The target was dephospho-CoA kinase from Acidaminococcus.

Target sequence: MIIGLTGGIASGKSTVSAYLAQKGIPVFDADRSGWHVEEKGSPCLARLAKRFGEKILMADGRLDRTRLAALAFSSKEATQDLNAIVHGAIKEERDAFLRLHKDDSLVVIDAPLLLEGHWESVCDEVWLVFIPEEEQVRRAMKRSGITRKEVLMRIRRQMPLVEKRKMADVIIDNSQTLEALYEQVDQALMKALERASTMENEKFS

Starting nanobody, numbered sequentially along the chain: QVQLQESGGGLVQAGGSLRLSCAVSGILIFLLNLYWYRQAPGKQRELVAIIDHQGNIEYADSAKGRFTISRDNTKNTVYLQMDNLKPEDTAVYYCNAERGEGDYWGQGTQVTVSS

Modelled complex:
Amino acid sequence: MIIGLTGGIASGKSTVSAYLAQKGIPVFDADRSGWHVEEKGSPCLARLAKRFGEKILMADGRLDRTRLAALAFSSKEATQDLNAIVHGAIKEERDAFLRLHKDDSLVVIDAPLLLEGHWESVCDEVWLVFIPEEEQVRRAMKRSGITRKEVLMRIRRQMPLVEKRKMADVIIDNSQTLEALYEQVDQALMKALERASTMENEKFS
Amino acid sequence: QVQLQESGGGLVQAGGSLRLSCAVSGILIFLLNLYWYRQAPGKQRELVAIIDHQGNIEYADSAKGRFTISRDNTKNTVYLQMDNLKPEDTAVYYCNAERGEGDYWGQGTQVTVSS
């Protein structure tokens, strides 16, 4: 069973993700995958080198950003290829994770932009860590020291949590205590494990 | 390791101009939502300008018509061109980059506008 875990700004998705990982559940962190593009030896960098030539690599194997940018932003086609390679590499890392854990009863894809990227198609269930917009604003202001207006501008750059709620299979409410949050996660996990067991028994493999 | 380093701050007379730069390392900036913030002494940090990963631009009311955010993907750098500076623009200016839940801040650069 594949769970897509998502949320919004300051919703506390990372608290839920960490809790699931502590229970020994495999978790794919989509944000961490997105940071691999410049990392030496990354699959994304290897694909960029194949498209743009080995000259985008420094002698030690790190990205030569100046050389990549000169090639990739030289034309609309080259820029489109850069975009496709980066987004494709992230999806490939996700799919490799799913293949590695194909025999696990339950795995998690942790992606704050899961629904915006249409990743629900590879998930059996979508879990949303939800808080009211007023609480998103209050928590983000406290964390970052920015004003209500600026927090609202950031919230508007993502799909609103109320829209995500309509698309989610499970709502995990993080507007209360941490203990209440963990209880909801435990209940949702118990139900998901029961469904995973039922699906496996019916499959006859 | 995503790192942000601001430069281009300094002392300028009212009506003058400055160009702030934020060099980003560890990720390509075309993947990021990029922000300029400022904080005057005793005030909350406030948004100045946004350029998102799709290239859409928004300005705070205080910056409209005077400030221009831009990015140079070739240099992996985001800029804030500040024209017609006023004493009330005196602040520490911060570059901010975000991706999903990743949220990175520079150390800031001081801009001082004398009357």

Nothing was measured: every structure and every effect on binding came from a model's predictions.

## Step 1: position 100

Asparagine went in place of the binder's Gly100, a CDR3 residue that grazed the target's Asp31, Pro112 and Gln158. Adding it was predicted to weaken binding, so glycine stayed. No reliable pose emerged to show why.

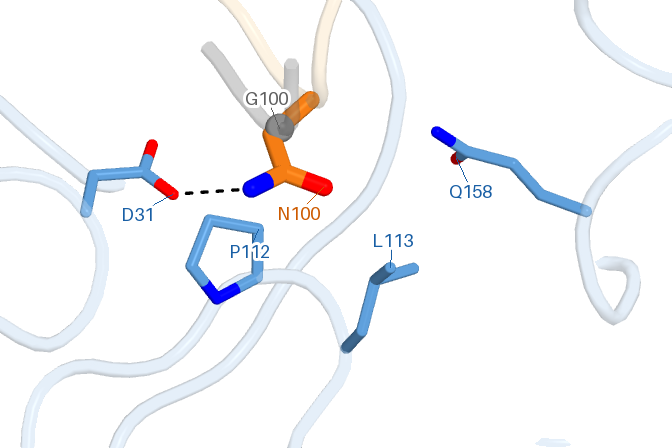
Asparagine (orange) in place of Gly100 (gray), with target residues Asp31, Pro112, Leu113 and Gln158 (blue). Only one of the repeated predictions is pictured each time, with dashes for its possible hydrogen bonds; a bond that most other predictions lack is treated as absent in the text.

## Step 2: position 32

Alanine went in place of the binder's Leu32, in CDR1, which had no lasting target contact. Predicted binding afterwards was weaker, and leucine stayed. The pose was uncertain, but leucine may have supported the loop's shape, as hydrophobic side chains often do.

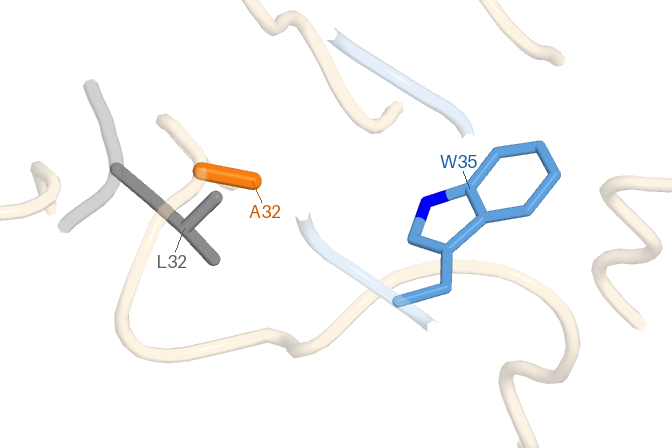
Alanine in place of Leu32, with target Trp35.

## Step 3: position 27

Arginine went in place of the binder's Ile27, a CDR1 residue resting against the target's Trp35. All told, the variant was modelled to bind more weakly and was dropped. It had no dependable pose; perhaps a long, charged side chain suited this spot less than a compact hydrophobic one.

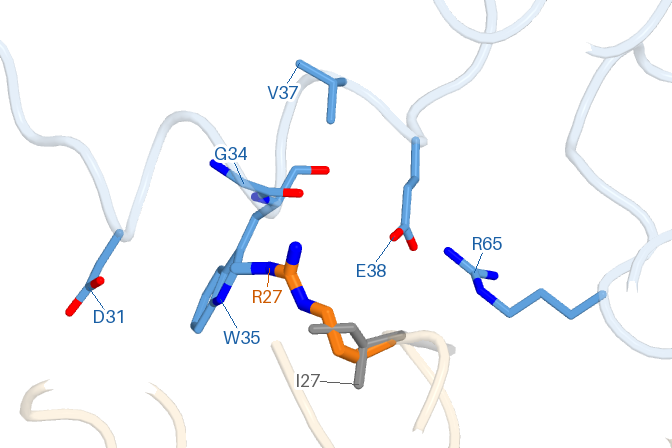
Arginine in place of Ile27, with target Trp35, Glu38 and Arg65.

## Step 4: position 30

Asparagine went in place of the binder's Phe30, whose ring lay against the target's Phe73, Leu82 and Asn83. In silico, affinity fell sharply, so phenylalanine remained. The complex could not be placed with confidence, but a small polar amide probably could not cover this largely hydrophobic patch.

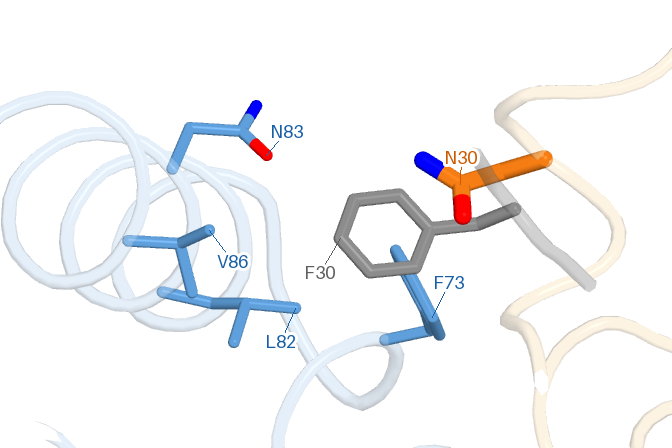
Asparagine in place of Phe30, with target Phe73, Leu82 and Asn83.

## Step 5: position 103

Threonine went in place of the binder's Asp103, which formed a salt bridge from CDR3 to the target's Arg154. Adding it was expected to loosen binding, and aspartate was kept. Although the pose was unresolved, neutral threonine could not form that bridge, which likely contributed.

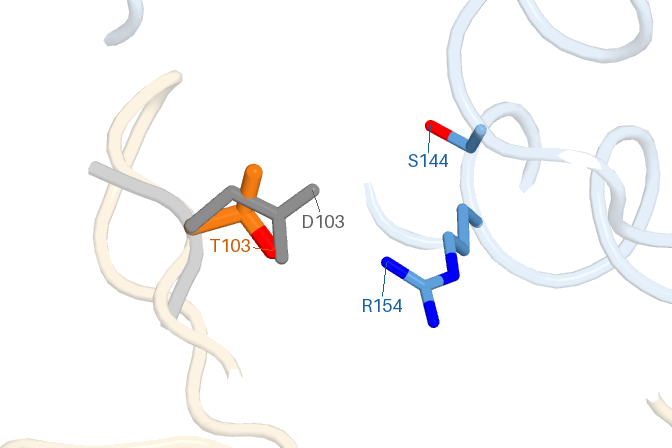
Threonine in place of Asp103, with target Ser144 and Arg154.

## Step 6: position 100

Histidine went in place of the binder's Gly100, which only brushed the target. Computed binding afterwards was about the same, so glycine stayed. Histidine hydrogen-bonded to the target's Asp31, touched its Pro112 and Leu113, and made a backbone hydrogen bond to its Gln158. The binder's Glu101 lost its own bond to Asp31, possibly offsetting those gains.

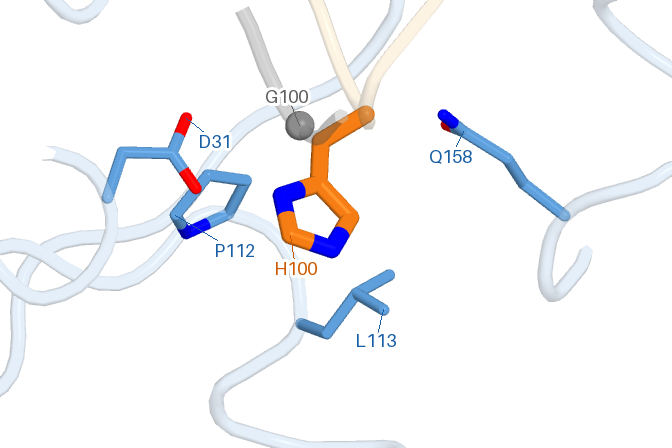
Histidine in place of Gly100, with target Asp31, Pro112, Leu113 and Gln158.

## Step 7: position 98

Tyrosine went in place of the binder's Glu98, another CDR3 salt-bridge partner of the target's Arg154. Overall, the variant was predicted to bind more weakly and was set aside. No trustworthy pose was found, though losing a negative charge beside arginine was a plausible cause.

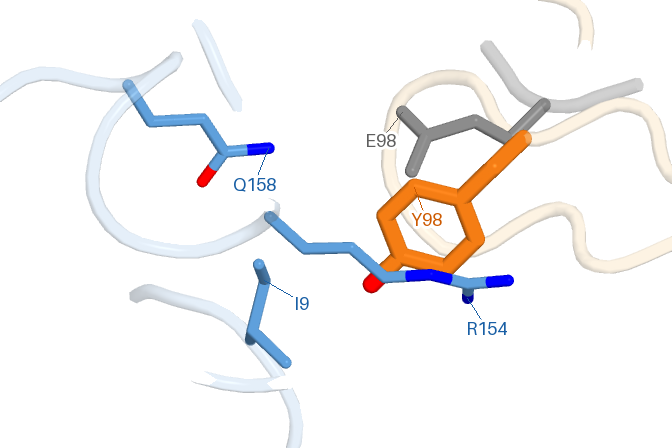
Tyrosine in place of Glu98, with target Ile9, Arg154 and Gln158.

## Step 8: position 28

Tryptophan went in place of the binder's Leu28, which touched the target's Arg65 and hydrogen-bonded through its backbone to the target's Glu38. In silico, affinity rose, and this became the working design. Tryptophan nestled against the target's Trp35, Leu68 and Phe73 and hydrogen-bonded to Glu38. Its broad ring system probably filled this site more fully than leucine.

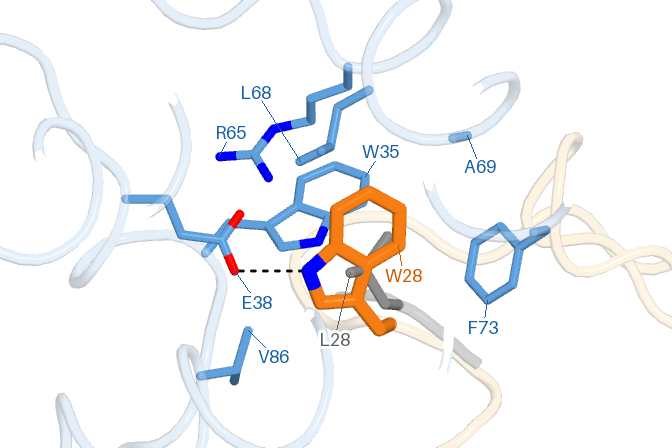
Tryptophan in place of Leu28, with target Trp35, Glu38, Leu68 and Phe73.

## Step 9: position 27

Leucine went in place of the binder's Ile27, which now only skimmed the target's Gly34 and Trp35. The swap made no real difference to predicted binding, so isoleucine stayed. Leucine skimmed the same residues, suggesting that either hydrophobic isomer would serve, although the binder's Trp28 lost touch with the target's Phe73.

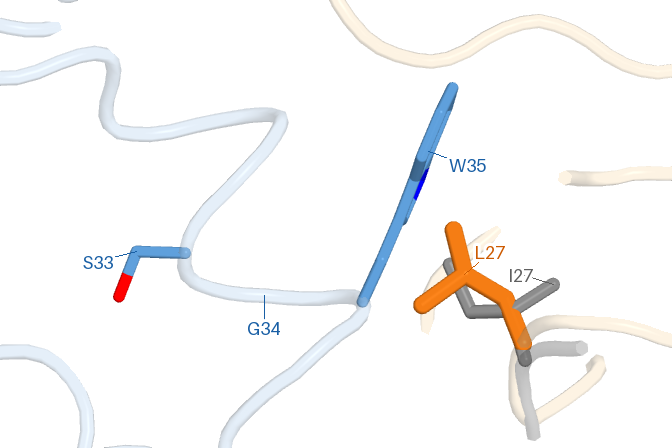
Leucine in place of Ile27, with target Gly34 and Trp35.

## Step 10: positions 31, 58 and 100

The binder took alanine in place of Leu31, aspartate in place of Glu58 and threonine in place of Gly100. The old residues had, respectively, touched the target's His87, formed a salt bridge with its Arg157 and made a backbone hydrogen bond to its Gln158. Modelled binding afterwards was weaker, and none was kept. The shorter Ala31 and Asp58 held no steady contact, while Thr100 lay against the target's Pro112 and Leu113. Lost reach may have mattered, but no single substitution could be blamed.

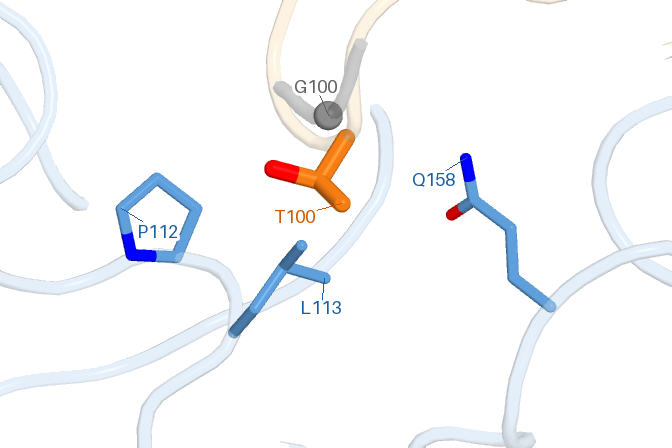
Threonine in place of Gly100, with target Pro112, Leu113 and Gln158.

## Step 11: position 31

Tyrosine went in place of the binder's Leu31, the CDR1 residue against the target's His87. All told, the variant was computed to bind more strongly and became the working design. Tyrosine hydrogen-bonded to the target's Asn83, so its length and polar tip likely helped. The binder's Phe30 meanwhile traded the target's Leu82 and Asn83 for Thr79.

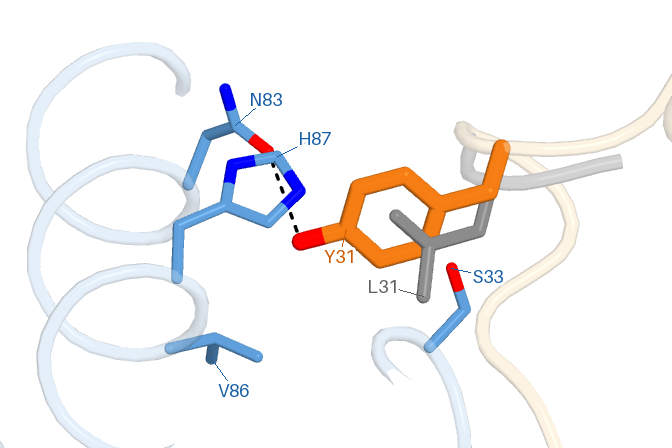
Tyrosine in place of Leu31, with target Asn83, Val86 and His87.

## Step 12: position 28

Phenylalanine went in place of the binder's Trp28, which now touched the target's Trp35, Arg65, Leu68, Ala69 and Phe73 and hydrogen-bonded to its Glu38. In silico, affinity dropped, so tryptophan stayed. Phenylalanine kept much of the packing and reached the target's Leu82, but gave up Trp35 and Glu38. Those losses probably mattered in this background.

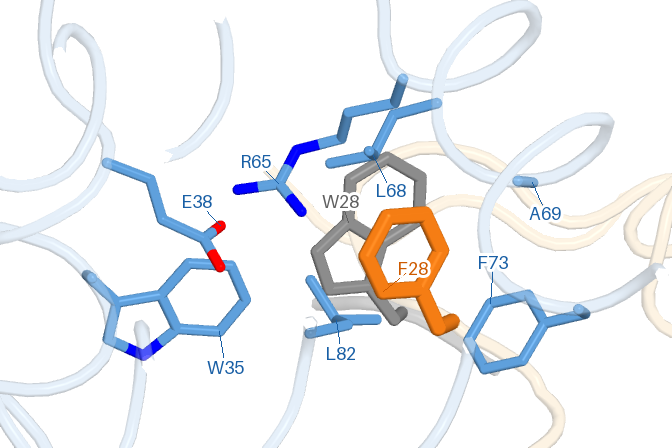
Phenylalanine in place of Trp28, with target Trp35, Glu38, Leu68 and Phe73.

## Step 13: position 103

Glutamate went in place of the binder's Asp103, which now bonded to the target's Ser144 as well as Arg154. Adding it was predicted to weaken binding, and aspartate remained. Glutamate kept both interactions, but the binder's Glu98 lost its packing against Arg154. Charge alone seemed insufficient; the longer side chain may have disturbed its neighbours.

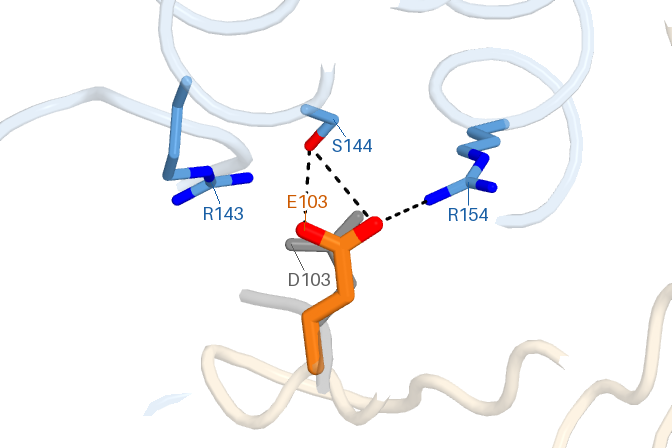
Glutamate in place of Asp103, with target Ser144 and Arg154.

## Step 14: position 30

Tyrosine went in place of the binder's Phe30, which sat against the target's Phe73 and Thr79. Expected binding afterwards was weaker, so the substitution was dropped. Tyrosine touched the same residues, leaving no local explanation. Elsewhere, the binder's Val2 and Ile27 took over from Trp28 against the target's Trp35.

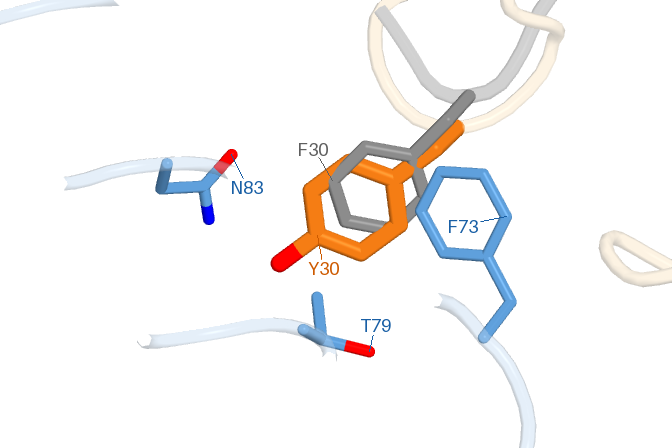
Tyrosine in place of Phe30, with target Phe73, Thr79 and Asn83.

## Step 15: positions 28, 33 and 98

The binder took phenylalanine in place of Trp28, aspartate in place of Asn33 and isoleucine in place of Glu98. Trp28 had reached from the target's Trp35 to its Phe73, Asn33 had grazed its Arg157, and Glu98 had leaned on its Arg154. Overall, the variant was modelled to bind more weakly and was discarded. Asp33 and Ile98 matched the old contacts, while Phe28 missed the target's Trp35, Glu38 and Arg65. The individual effects could not be separated.

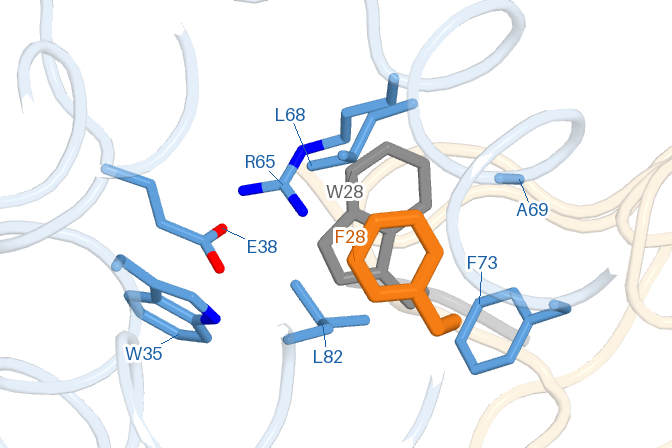
Phenylalanine in place of Trp28, with target Trp35, Glu38, Arg65 and Phe73.

## Step 16: positions 28, 30 and 33

The binder took phenylalanine in place of Trp28, tyrosine in place of Phe30 and aspartate in place of Asn33. The old rings had shared the target's Phe73, and Asn33 had brushed its Arg157. In silico, affinity was about unchanged, and the working design stood. Both new rings met Phe73, Asp33 stayed peripheral, and the binder's Val2 and Ile27 covered the target's Trp35. Each ring substitution alone had lowered predicted affinity, so the effects apparently did not simply add.

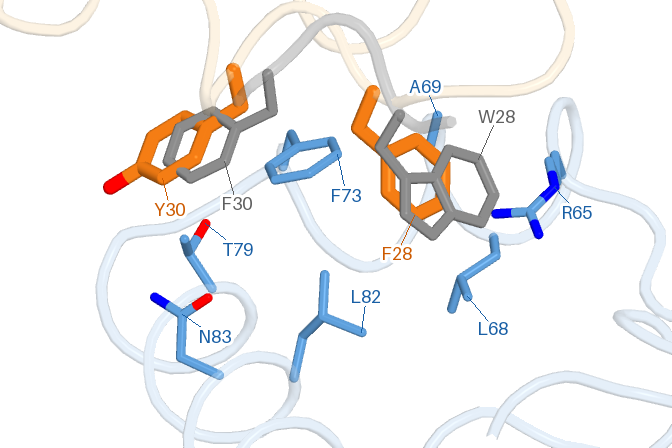
Phenylalanine in place of Trp28 and tyrosine in place of Phe30, with target Leu68, Phe73 and Thr79.

## Step 17: position 102

Histidine went in place of the binder's Gly102, a CDR3 residue in glancing contact with the target's Arg143. Adding it was predicted to make binding far weaker, so glycine stayed. Histidine pressed against the target's Trp35, while the binder's Trp28 left Trp35, Glu38 and Ala69 for the target's Leu63 and Leu82. The two binder rings may have competed for room.

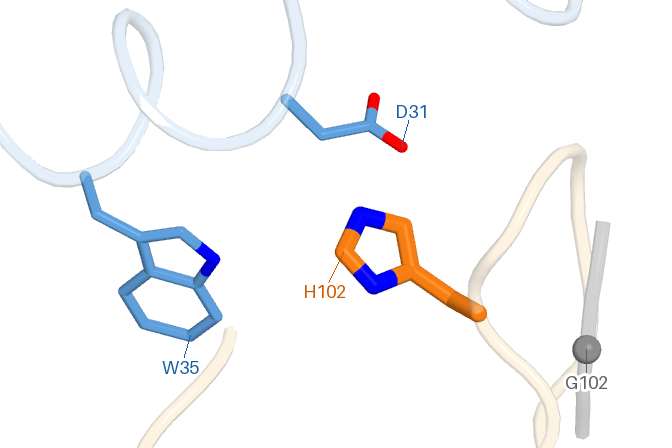
Histidine in place of Gly102, with the old binder laid onto the new pose, and target Asp31 and Trp35.

## Step 18: positions 28, 30 and 102

The binder took phenylalanine in place of Trp28, tyrosine in place of Phe30 and histidine in place of Gly102. The old rings had flanked the target's Phe73, and glycine had grazed its Arg143. Predicted binding afterwards was stronger, and all three were carried forward. Phe28 lay against the target's Arg65, Leu68, Ala69 and Phe73, and Tyr30 against its Phe73 and Thr79. His102 only brushed the target's Trp35, which the binder's Val2 and Ile27 covered. Each substitution had fared worse alone, so the gain belonged to the combination; perhaps the smaller ring at 28 left room for histidine.

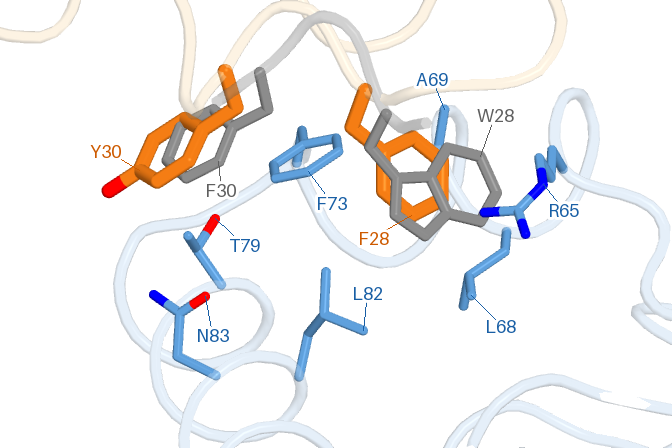
Phenylalanine in place of Trp28 and tyrosine in place of Phe30, with target Arg65, Leu68, Ala69, Phe73 and Thr79.

## The final design

The best design carried Phe28, Tyr30, Tyr31 and His102. It was predicted to bind far more strongly than the starting nanobody, with a moderately confident interface.

Final sequence: QVQLQESGGGLVQAGGSLRLSCAVSGIFIYYLNLYWYRQAPGKQRELVAIIDHQGNIEYADSAKGRFTISRDNTKNTVYLQMDNLKPEDTAVYYCNAERGEHDYWGQGTQVTVSS

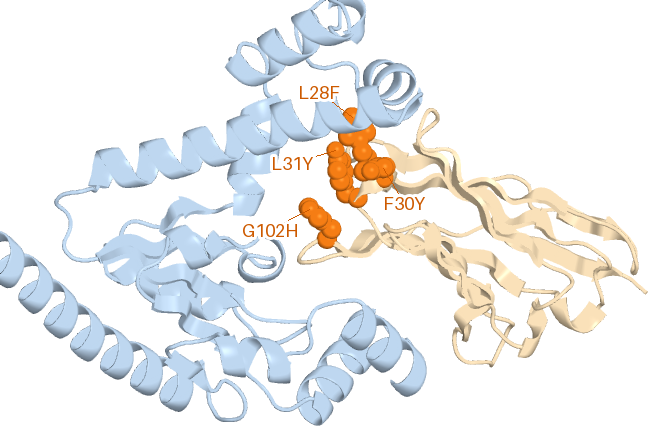
The final complex, with the target pale blue, the binder pale orange and side chains that differ from the start as orange spheres.

The predictions favored aromatic rings at binder positions 28 and 30 around the target's Phe73, tyrosine at 31 reaching its Asn83, and a hydrophobic residue at 27 beside its Trp35. On the target's basic side, they favored keeping Asp103 and Glu98 against Arg154. The binder's Glu58 paired with the target's Arg156 and Arg157, and Glu101 with its Lys13, while Tyr37, Leu47, Ile50 and Trp105 covered the target's Ile146, Glu150 and Met153; none of these was varied alone.

The predictions disfavored asparagine at binder position 30 or 100, arginine at 27, alanine at 32, tyrosine at 98, and threonine or glutamate at 103. Positions 28, 30 and 102 were best chosen together: histidine at 102 was strongly disfavored alongside Trp28 and Phe30, yet favored with Phe28 and Tyr30.